# Changing a minibinder against the bleomycin resistance protein, step by step

The target is the bleomycin resistance protein from Pseudomonadota.

Target sequence: MTDHATANLPSRDLDKTAAFYVALGFEVGFKDDGWMILSRGNLQLEFFPHAELDPRTSCFSACLRVDDLDALYADFSKSNLPNDCWSVPRMDKPEVMPFGLRMFHLIDLDGSLLRCIDNRATSSAN

Starting minibinder, 63 residues: GKLDFDEEVFKDLSDDDKKFLEEYLKKNNIDSSQFLRQVRMYALDPDDEEAIAKMLIKKLKKQ

Predicted starting complex, target first:
């Protein structure tokens, strides 16, 4: 593993966050009462307890930039999350956004936004 | 809260879109601040917010 930075996101209940992300295809790399680290290949997210967080107003987010967005979307879709603008959690479908990136959005149990971005759509790939 | 249609994010919305949005939020008991938060979360910078708002309204009309 090379030098890297990780997103740190809040969780009202680390056990529930672990179950949510494992269903999306992540693995638990570390977990105790005060911290949790989840990974999917080279993607790494870290979580801290925040029991009084309001998921409807949270401003926490991270970008997941991947070479195979359709594979990530397929993994996340197994959880059958609602695709509306308001539910927590929820997710939408991959599409080219007005600013030109191909991506989809996931809002997790605690209201954090994952911007799931297609690396190949932003390069002049075949 | 009440939507302020004079905000930059709403400047180019048609009267039909503004009416639709107000009716939709009222019908579904969604606070206007939640809609503005969605726009601001999905935008990569403030210049994208108007385009994101139009996109979200279009999606709501399809539901």
């Amino acid at each position: 593993m090379t030098d890297h930075a990780t997103a740190n996101l809040p969780s009202r209940d680390l056990d529930k966050t672990a179950a949510f992300y494992v269903a999306l295809g992540f693995e638990v790399g570390f977990k105790d009462d005060g911290w949790m680290i989840l990974s999917r290949g080279n993607l790494q997210l870290e979580f801290f307890p925040h029991a009084e967080l309001d998921p409807r107003t949270s401003c926490f987010s991270a970008c997941l930039r991947v070479d195979d967005l359709d594979a990530l979307y397929a993994d996340f879709s197994k959880s059958n999350l609602p695709n509306d603008c308001w539910s927590v959690p929820r997710m939408d479908k991959p599409e080219v956004m007005p600013f030109g990136l191909r991506m989809f959005h996931l809002i997790d149990l605690d209201g954090s936004l994952l911007r799931c971005i297609d690396n190949r759509a932003t390069s002049s790939a075949n | 809260g009440k939507l302020d249609f004079d905000e930059e994010v709403f400047k180019d919305l048609s009267d039909d879109d503004k009416k639709f949005l107000e009716e939709y939020l009222k019908k579904n008991n969604i606070d206007s601040s939640q809609f503005l938060r969605q726009v601001r979360m999905y935008a990569l910078d403030p210049d994208d917010e108007e385009a994101i708002a139009k996109m979200l309204i279009k999606k709501l009309k399809k539901q």

Nothing here rests on binding measurements; every structure and every outcome is a prediction.

## Step 1: D48H

Set against the starting design, which is our first reference, the D48H variant is predicted to be a roughly equivalent binder. Asp48, on the binder's third helix, lies against the target's Phe99, and histidine does the same, so this contact apparently needs no negative charge. Elsewhere, binder Arg37 loses its hydrogen bond to the backbone of target Ser58, at no evident cost. The reference keeps Asp48.

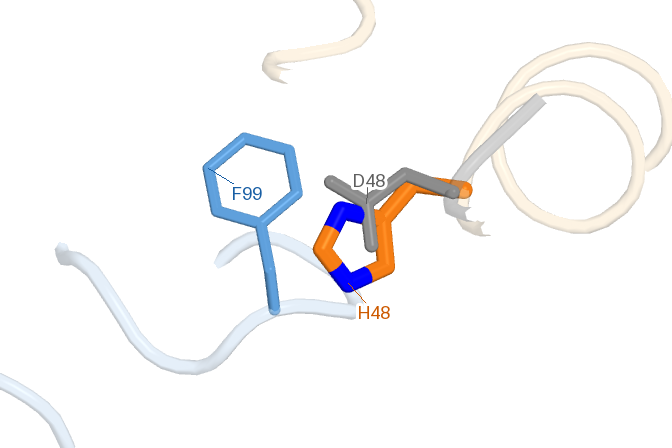
D48H beside target Phe99, with the old side chain in gray, the new one in orange and the target in blue. The close-ups each come from a single predicted structure, whose polar contacts are dashed; a bond that most other predictions lack is treated as absent in the text.

## Step 2: Y42R

With Y42R, the modelled association with the target seems to deteriorate. Tyr42, on the binder's second helix, rests against target His105, whereas the arginine variant cannot be placed reliably. A flat ring probably suits this surface better than a flexible, charged chain, particularly with target Arg90 nearby. Tyr42 stays.

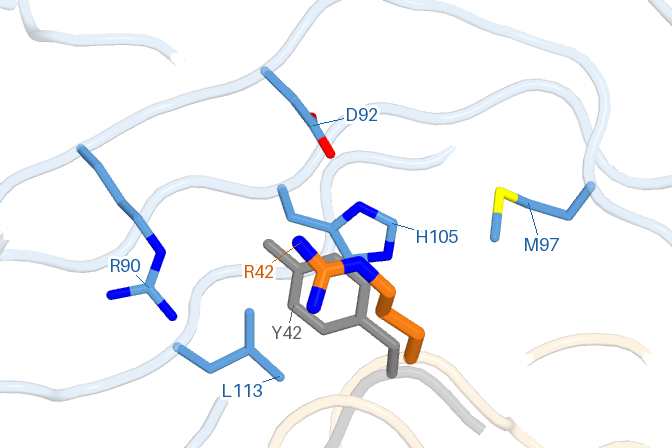
Y42R with target Arg90, Asp92, Met97, His105 and Leu113.

## Step 3: F35R

With F35R in place, the binder is expected to bind far worse. Phe35, on binder helix 2, meets Trp86 in a target loop, as do binder Ile30 and Leu60. The variant has no dependable bound structure, plausibly because it puts a charge into this hydrophobic cluster. The change is dropped.

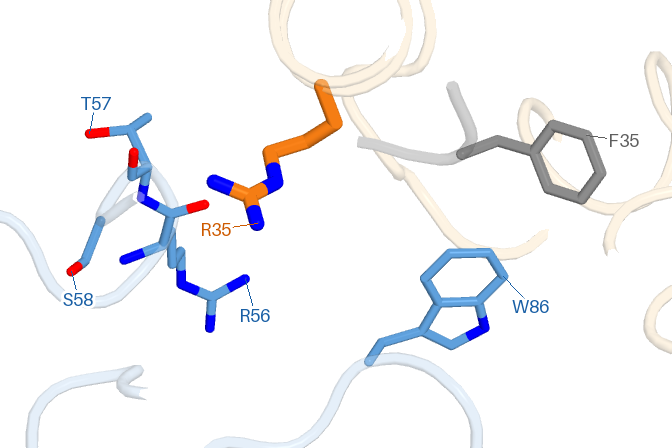
F35R laid onto the earlier design's pose, with target Arg56, Thr57, Ser58 and Trp86.

## Step 4: F35W/I52P

The F35W/I52P variant is predicted to show far weaker binding than the reference. Binder Phe35 normally touches target Trp86, and binder Ile52, in helix 3, covers target Pro98 and Phe99; where their replacements sit is uncertain. Proline lacks the backbone NH a helix relies on, and tryptophan may be too bulky at position 35. Either could be responsible, and neither is kept.

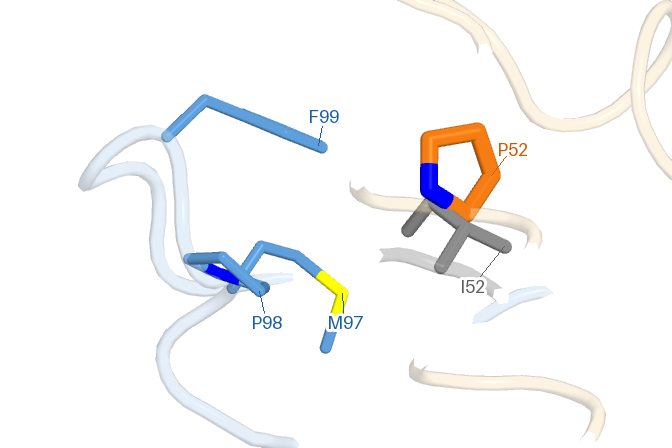
I52P with target Met97, Pro98 and Phe99.

## Step 5: F35D/A51G

Compared with the reference, F35D/A51G is computed to be a far weaker binder. The original binder residues make nonpolar contacts, Phe35 with target Trp86 and Ala51 with target Pro98, and the variant gives no trustworthy complex. Aspartate is a short, charged substitute for a ring, while glycine removes a methyl group and may loosen helix 3. Their effects cannot be separated, and both are discarded.

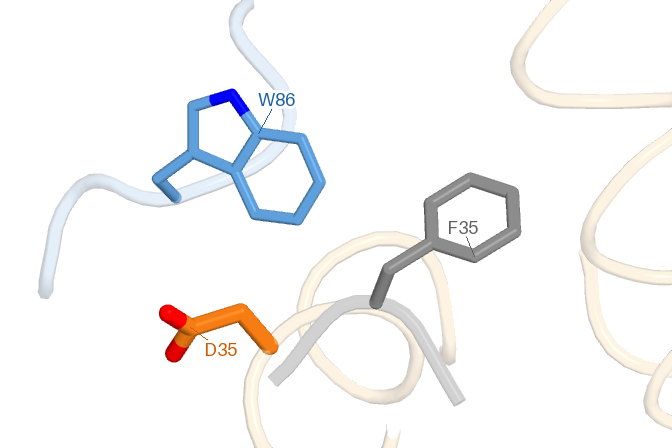
F35D superimposed on the earlier design's pose, beside target Trp86.

## Step 6: Q38Y/Q63L

With Q38Y/Q63L, the predicted association deteriorates sharply. In the reference, Gln38 on binder helix 2 hydrogen-bonds to target Arg90, while the binder's terminal Gln63 only grazes target Asn83 and Asp84. The variant's placement is unresolved. Crowding by tyrosine at the more engaged position is a reasonable suspicion, though the pair does not prove it. The reference stands.

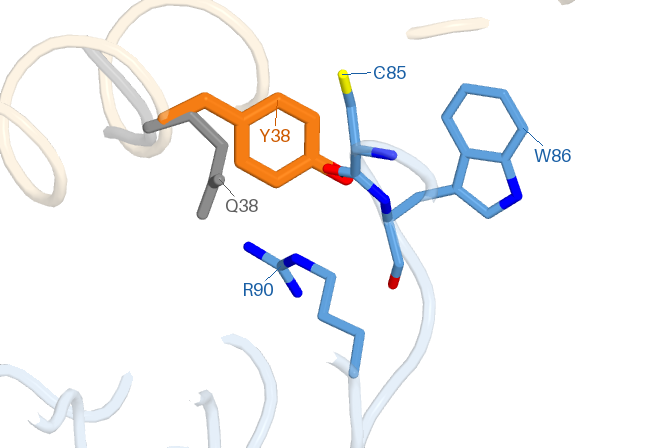
Q38Y with target Cys85, Trp86 and Arg90.

## Step 7: M55W

With M55W in place, the binder is predicted to bind far better. Met55, on binder helix 3, touches target Met97 and Pro98. Tryptophan keeps those contacts, extends to target His105 and Glu95, and hydrogen-bonds to Glu95. The likely advantage is that an indole offers both a broad nonpolar face and an NH donor, matching a patch with hydrophobic and acidic parts.

Other contacts shift too. Binder Tyr24 and Tyr42 gain hydrogen bonds to target Trp86 and Arg90, respectively, and binder Lys59 reaches target Cys85. Meanwhile, binder Arg37 loses its bond to the target's Ser58 backbone, and binder Met41 parts from target Leu113. This variant becomes the reference.

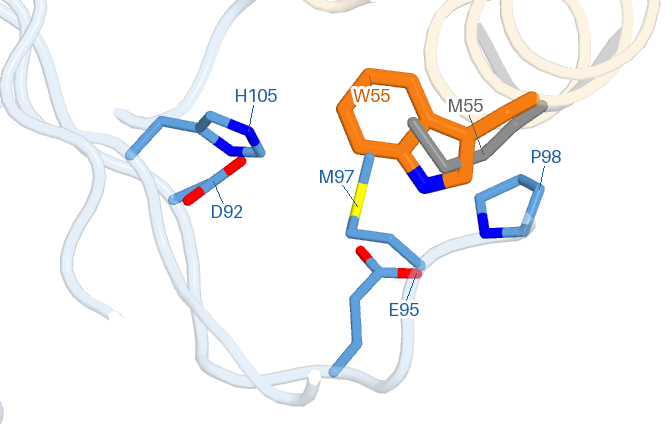
M55W with target Asp92, Glu95, Met97, Pro98 and His105.

## Step 8: Q38L

The Q38L variant is expected to show stronger binding than the reference. In the Trp55 background, binder Gln38 hydrogen-bonds to the backbone of target Cys85 and leans on Trp86. Leucine gives up that bond and nestles against both residues, which suggests that nonpolar coverage is worth more here. Binder Arg37 also gains hydrogen bonds to the target backbone at Thr57 and Ser58, and these may contribute. Q38L is carried forward with M55W.

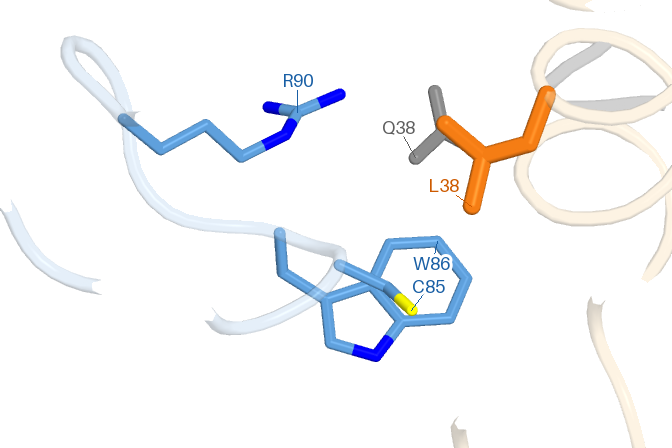
Q38L with target Cys85, Trp86 and Arg90.

## Step 9: I30V

Set against the reference, I30V is modelled as an about equally good binder. This binder loop position touches target Trp86 with either side chain. Both are branched and hydrophobic, and isoleucine's extra carbon appears dispensable. The reference retains Ile30.

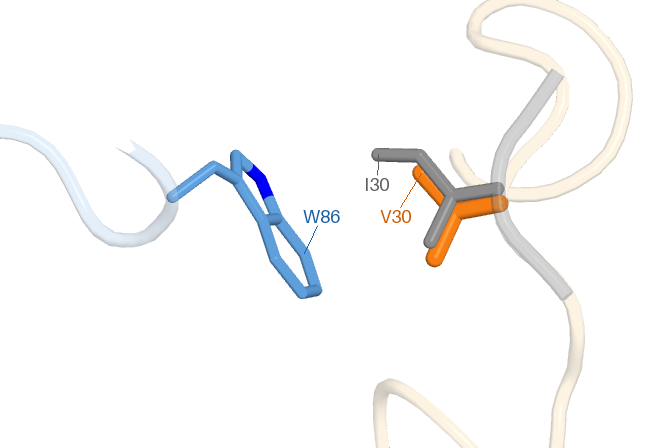
I30V beside target Trp86.

## Step 10: Q63H

With Q63H, the computed association seems to hold. The binder's last residue trades its contact with target Asp84 for one with Asn83, including a hydrogen bond to that residue's backbone. Binder Arg37 loses its bond to the backbone of target Ser58. These shifts may cancel, or a chain end may simply contribute little. Gln63 stays.

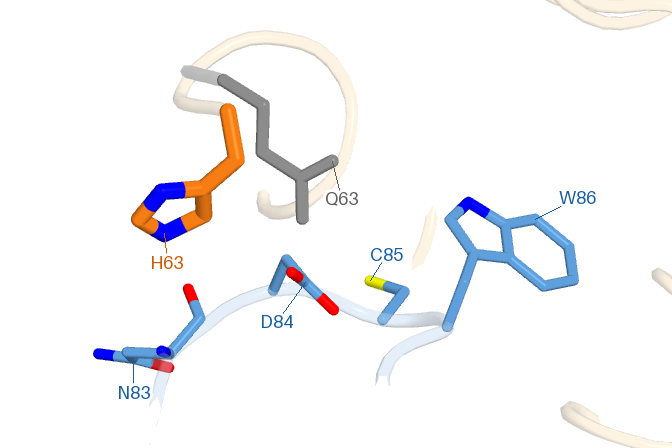
Q63H with target Asn83, Asp84, Cys85 and Trp86.

## Step 11: Q34M

With Q34M in place, the binder is predicted to bind about the same. Gln34, on binder helix 2, just brushes target Trp86, and methionine makes only glancing contact with Trp86 and Arg56. Added hydrophobicity presumably achieves little when so little of it meets the target. The change is not kept.

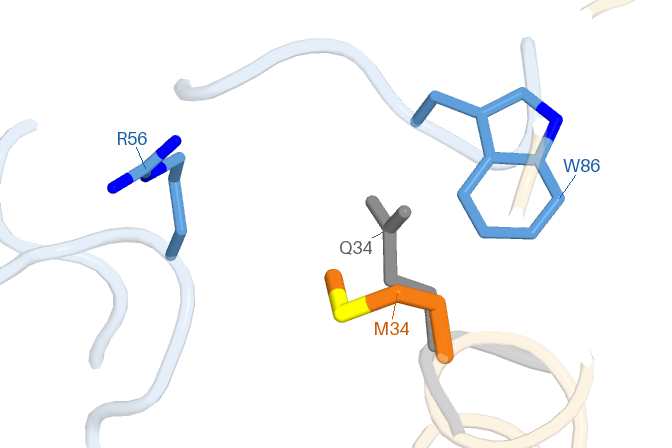
Q34M with target Arg56 and Trp86.

## Step 12: L38Y/W55L

The L38Y/W55L variant is expected to bind far more weakly than the reference. Binder Leu38 covers target Cys85 and Trp86, and binder Trp55 spans target Glu95, Met97, Pro98 and His105. With both replaced, no convincing arrangement emerges. Leucine at 55 lacks the indole's breadth and its donor, and tyrosine at 38 is again suspect, as in step 6, but neither change is tested alone. Both are dropped.

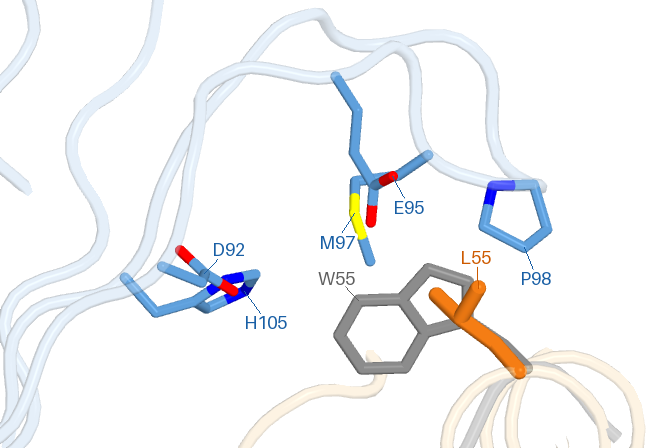
W55L with target Asp92, Glu95, Met97, Pro98 and His105.

## Step 13: L44V/W55K

Next to the reference, L44V/W55K is predicted to be a weaker binder. Leu44, in a binder loop, touches target Phe99; the shorter valine makes no lasting contact, and binder Ile52 loses Phe99 as well. Binder Lys55 forms a salt bridge with target Glu95 and still meets Met97, but gives up tryptophan's contacts with Pro98 and His105. Binder Lys59 picks up target Asn83 and Asp84.

The new interactions apparently fail to repay the lost nonpolar contact, although the cost cannot be divided between the changes. The reference is unchanged.

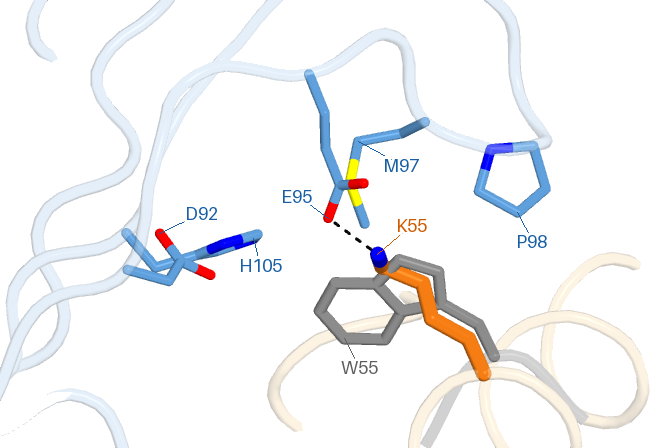
W55K with target Asp92, Glu95, Met97, Pro98 and His105.

## Step 14: R37D/W55Y

With R37D/W55Y, the modelled association seems to weaken. Arg37, on binder helix 2, hydrogen-bonds to the target backbone at Arg56, Thr57 and Ser58. Aspartate, which is shorter and cannot donate to carbonyls, finds no consistent partner. Binder Tyr55 imitates tryptophan fairly well, keeping the bond to target Glu95 and the contacts with Met97 and Pro98, though not His105. That points toward R37D without clearing W55Y. Neither goes forward.

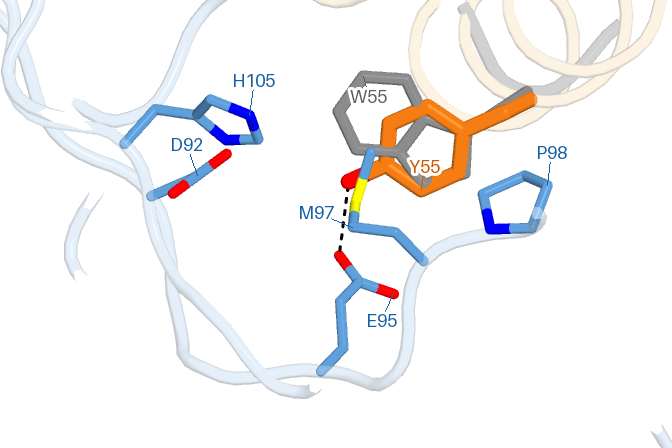
W55Y with target Asp92, Glu95, Met97, Pro98 and His105.

## Step 15: M41R/K62E

With M41R/K62E in place, the binder is computed to bind better. In the current reference, Met41 on binder helix 2 touches target Leu113 and has a hydrogen bond from its own backbone to target Arg115. Arginine preserves both and adds hydrogen bonds to the target backbone at Ser58, Phe60 and Gly111. Binder Tyr42 also gains contact with Leu113.

Arginine's aliphatic stem can stand in for methionine while its tip donates to carbonyls, making it the likelier source of the gain. Binder position 62, on helix 3, has no persistent target contact as lysine or glutamate, but an indirect effect of the charge reversal remains possible. Both changes enter the reference.

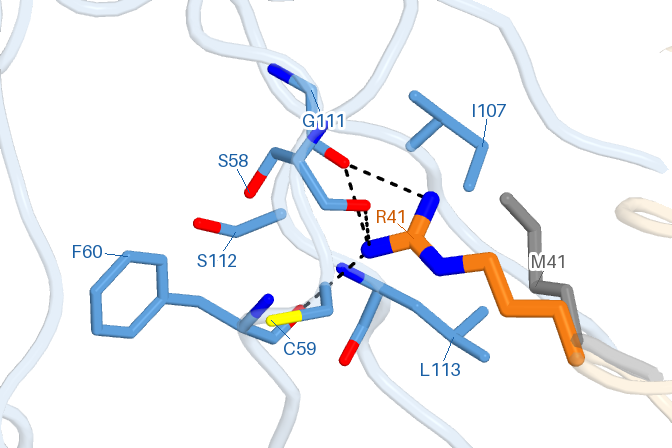
M41R with target Ser58, Cys59, Phe60, Ile107, Gly111, Ser112 and Leu113.

## Step 16: K58R

The K58R variant is predicted to show binding on par with the reference. Lys58, on binder helix 3, has no regular partner on the target, whereas arginine forms a salt bridge with Glu95. That glutamate already engages binder Trp55 and Lys59, which may be why another partner adds little. Lys58 stays.

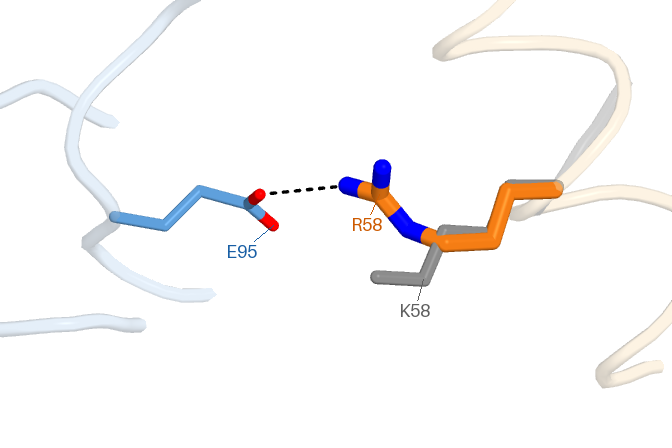
K58R beside target Glu95.

## Step 17: R41W

Set against the reference, R41W is modelled as a weaker binder. Tryptophan lies against target Ser58, Cys59, Phe60 and Leu113, and the binder backbone still bonds to target Arg115. However, arginine's hydrogen bonds to the target backbone at Ser58, Phe60 and Gly111 disappear. Binder Tyr42 also loses target Leu113, while binder Leu44 and Trp55 gain contact with target Arg115 and His105, respectively. This site seems to value hydrogen-bond donors over bulk, and Arg41 is retained.

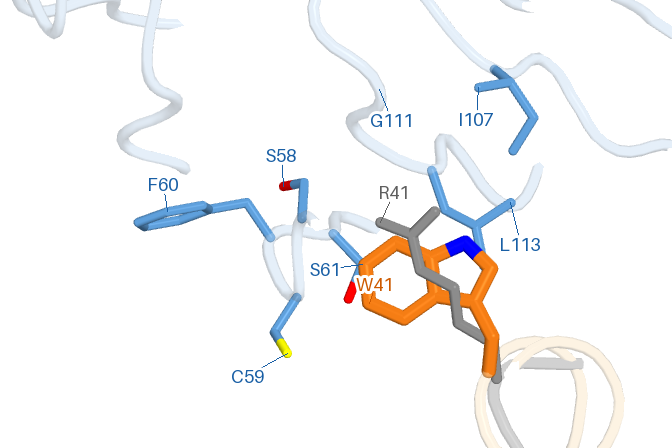
R41W with target Ser58, Cys59, Phe60, Ser61, Ile107, Gly111 and Leu113.

## Step 18: I52M

With I52M, the predicted association holds about steady. Methionine at this position on binder helix 3 covers target Pro98 and Phe99 just as isoleucine does. A helix-compatible hydrophobic residue of similar size appears sufficient. The reference keeps Ile52.

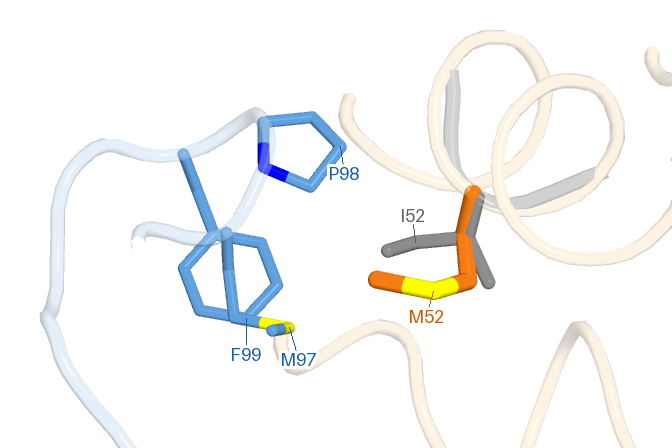
I52M with target Met97, Pro98 and Phe99.

## Step 19: V9I

With V9I in place, the binder is expected to bind much as before. Position 9 lies in a binder loop, and neither side chain stays in touch with the target, so the extra carbon presumably has nothing to act on. Val9 remains.

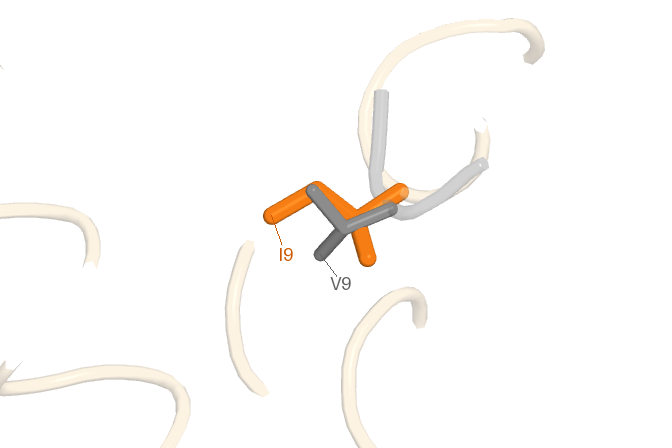
V9I, with no target residue close enough to be drawn.

## The final design and what the target wants

The best design overall is the reference from step 15. It carries Q38L/M41R/W55/K62E, with Trp55 coming from the M55W change, and is predicted to bind far better than the start, with a confidently modelled interface.

Final sequence: GKLDFDEEVFKDLSDDDKKFLEEYLKKNNIDSSQFLRLVRRYALDPDDEEAIAKWLIKKLKEQ

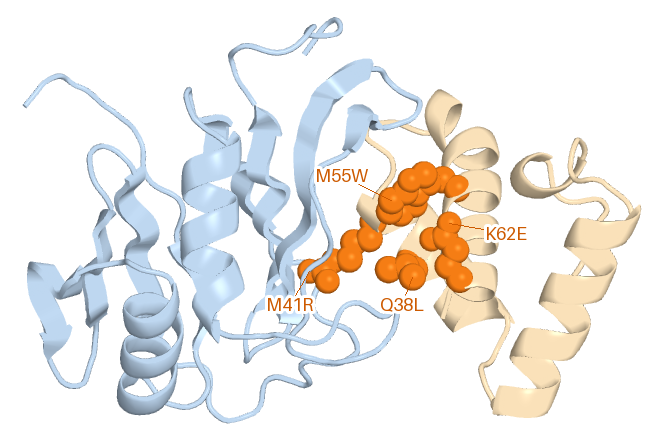
The whole final complex, with the target in pale blue, the binder in pale orange and the side chains that differ from the start as orange spheres.

The predictions favor a hydrophobic collar around target Trp86, built from binder Ile30, Phe35, Leu38 and Leu60, with Tyr24 adding a hydrogen bond. Leucine is preferred to glutamine at 38, and valine is tolerated at 30.

Over target Glu95, Met97 and Pro98, they favor tryptophan at binder position 55, the change with the largest predicted gain, alongside a salt bridge from binder Lys59 to Glu95. The neighboring Pro98 and Phe99 of the target take mostly nonpolar cover from binder Leu44, Ala51 and Ile52. Methionine serves about equally at 52, as does histidine for Asp48.

Where the target offers backbone, the predictions favor long hydrogen-bond donors: binder Arg37 for target Thr57 and Ser58, and binder Arg41 for target Ser58, Phe60 and Gly111. Next door, binder Tyr42 supplies a ring against target His105 and Leu113 and a hydrogen bond to Arg90.

The clearest things to avoid are arginine at binder positions 35 and 42 and tryptophan at 41, each predicted to weaken binding on its own. Aspartate at 35 or 37, tryptophan at 35, tyrosine at 38, valine at 44, glycine at 51, proline at 52 and leucine, lysine or tyrosine at 55 also look risky, but that evidence comes only from paired changes. The changes tried at binder positions 9, 34, 58 and 63 leave predicted binding about level, even when they add a hydrogen bond or salt bridge.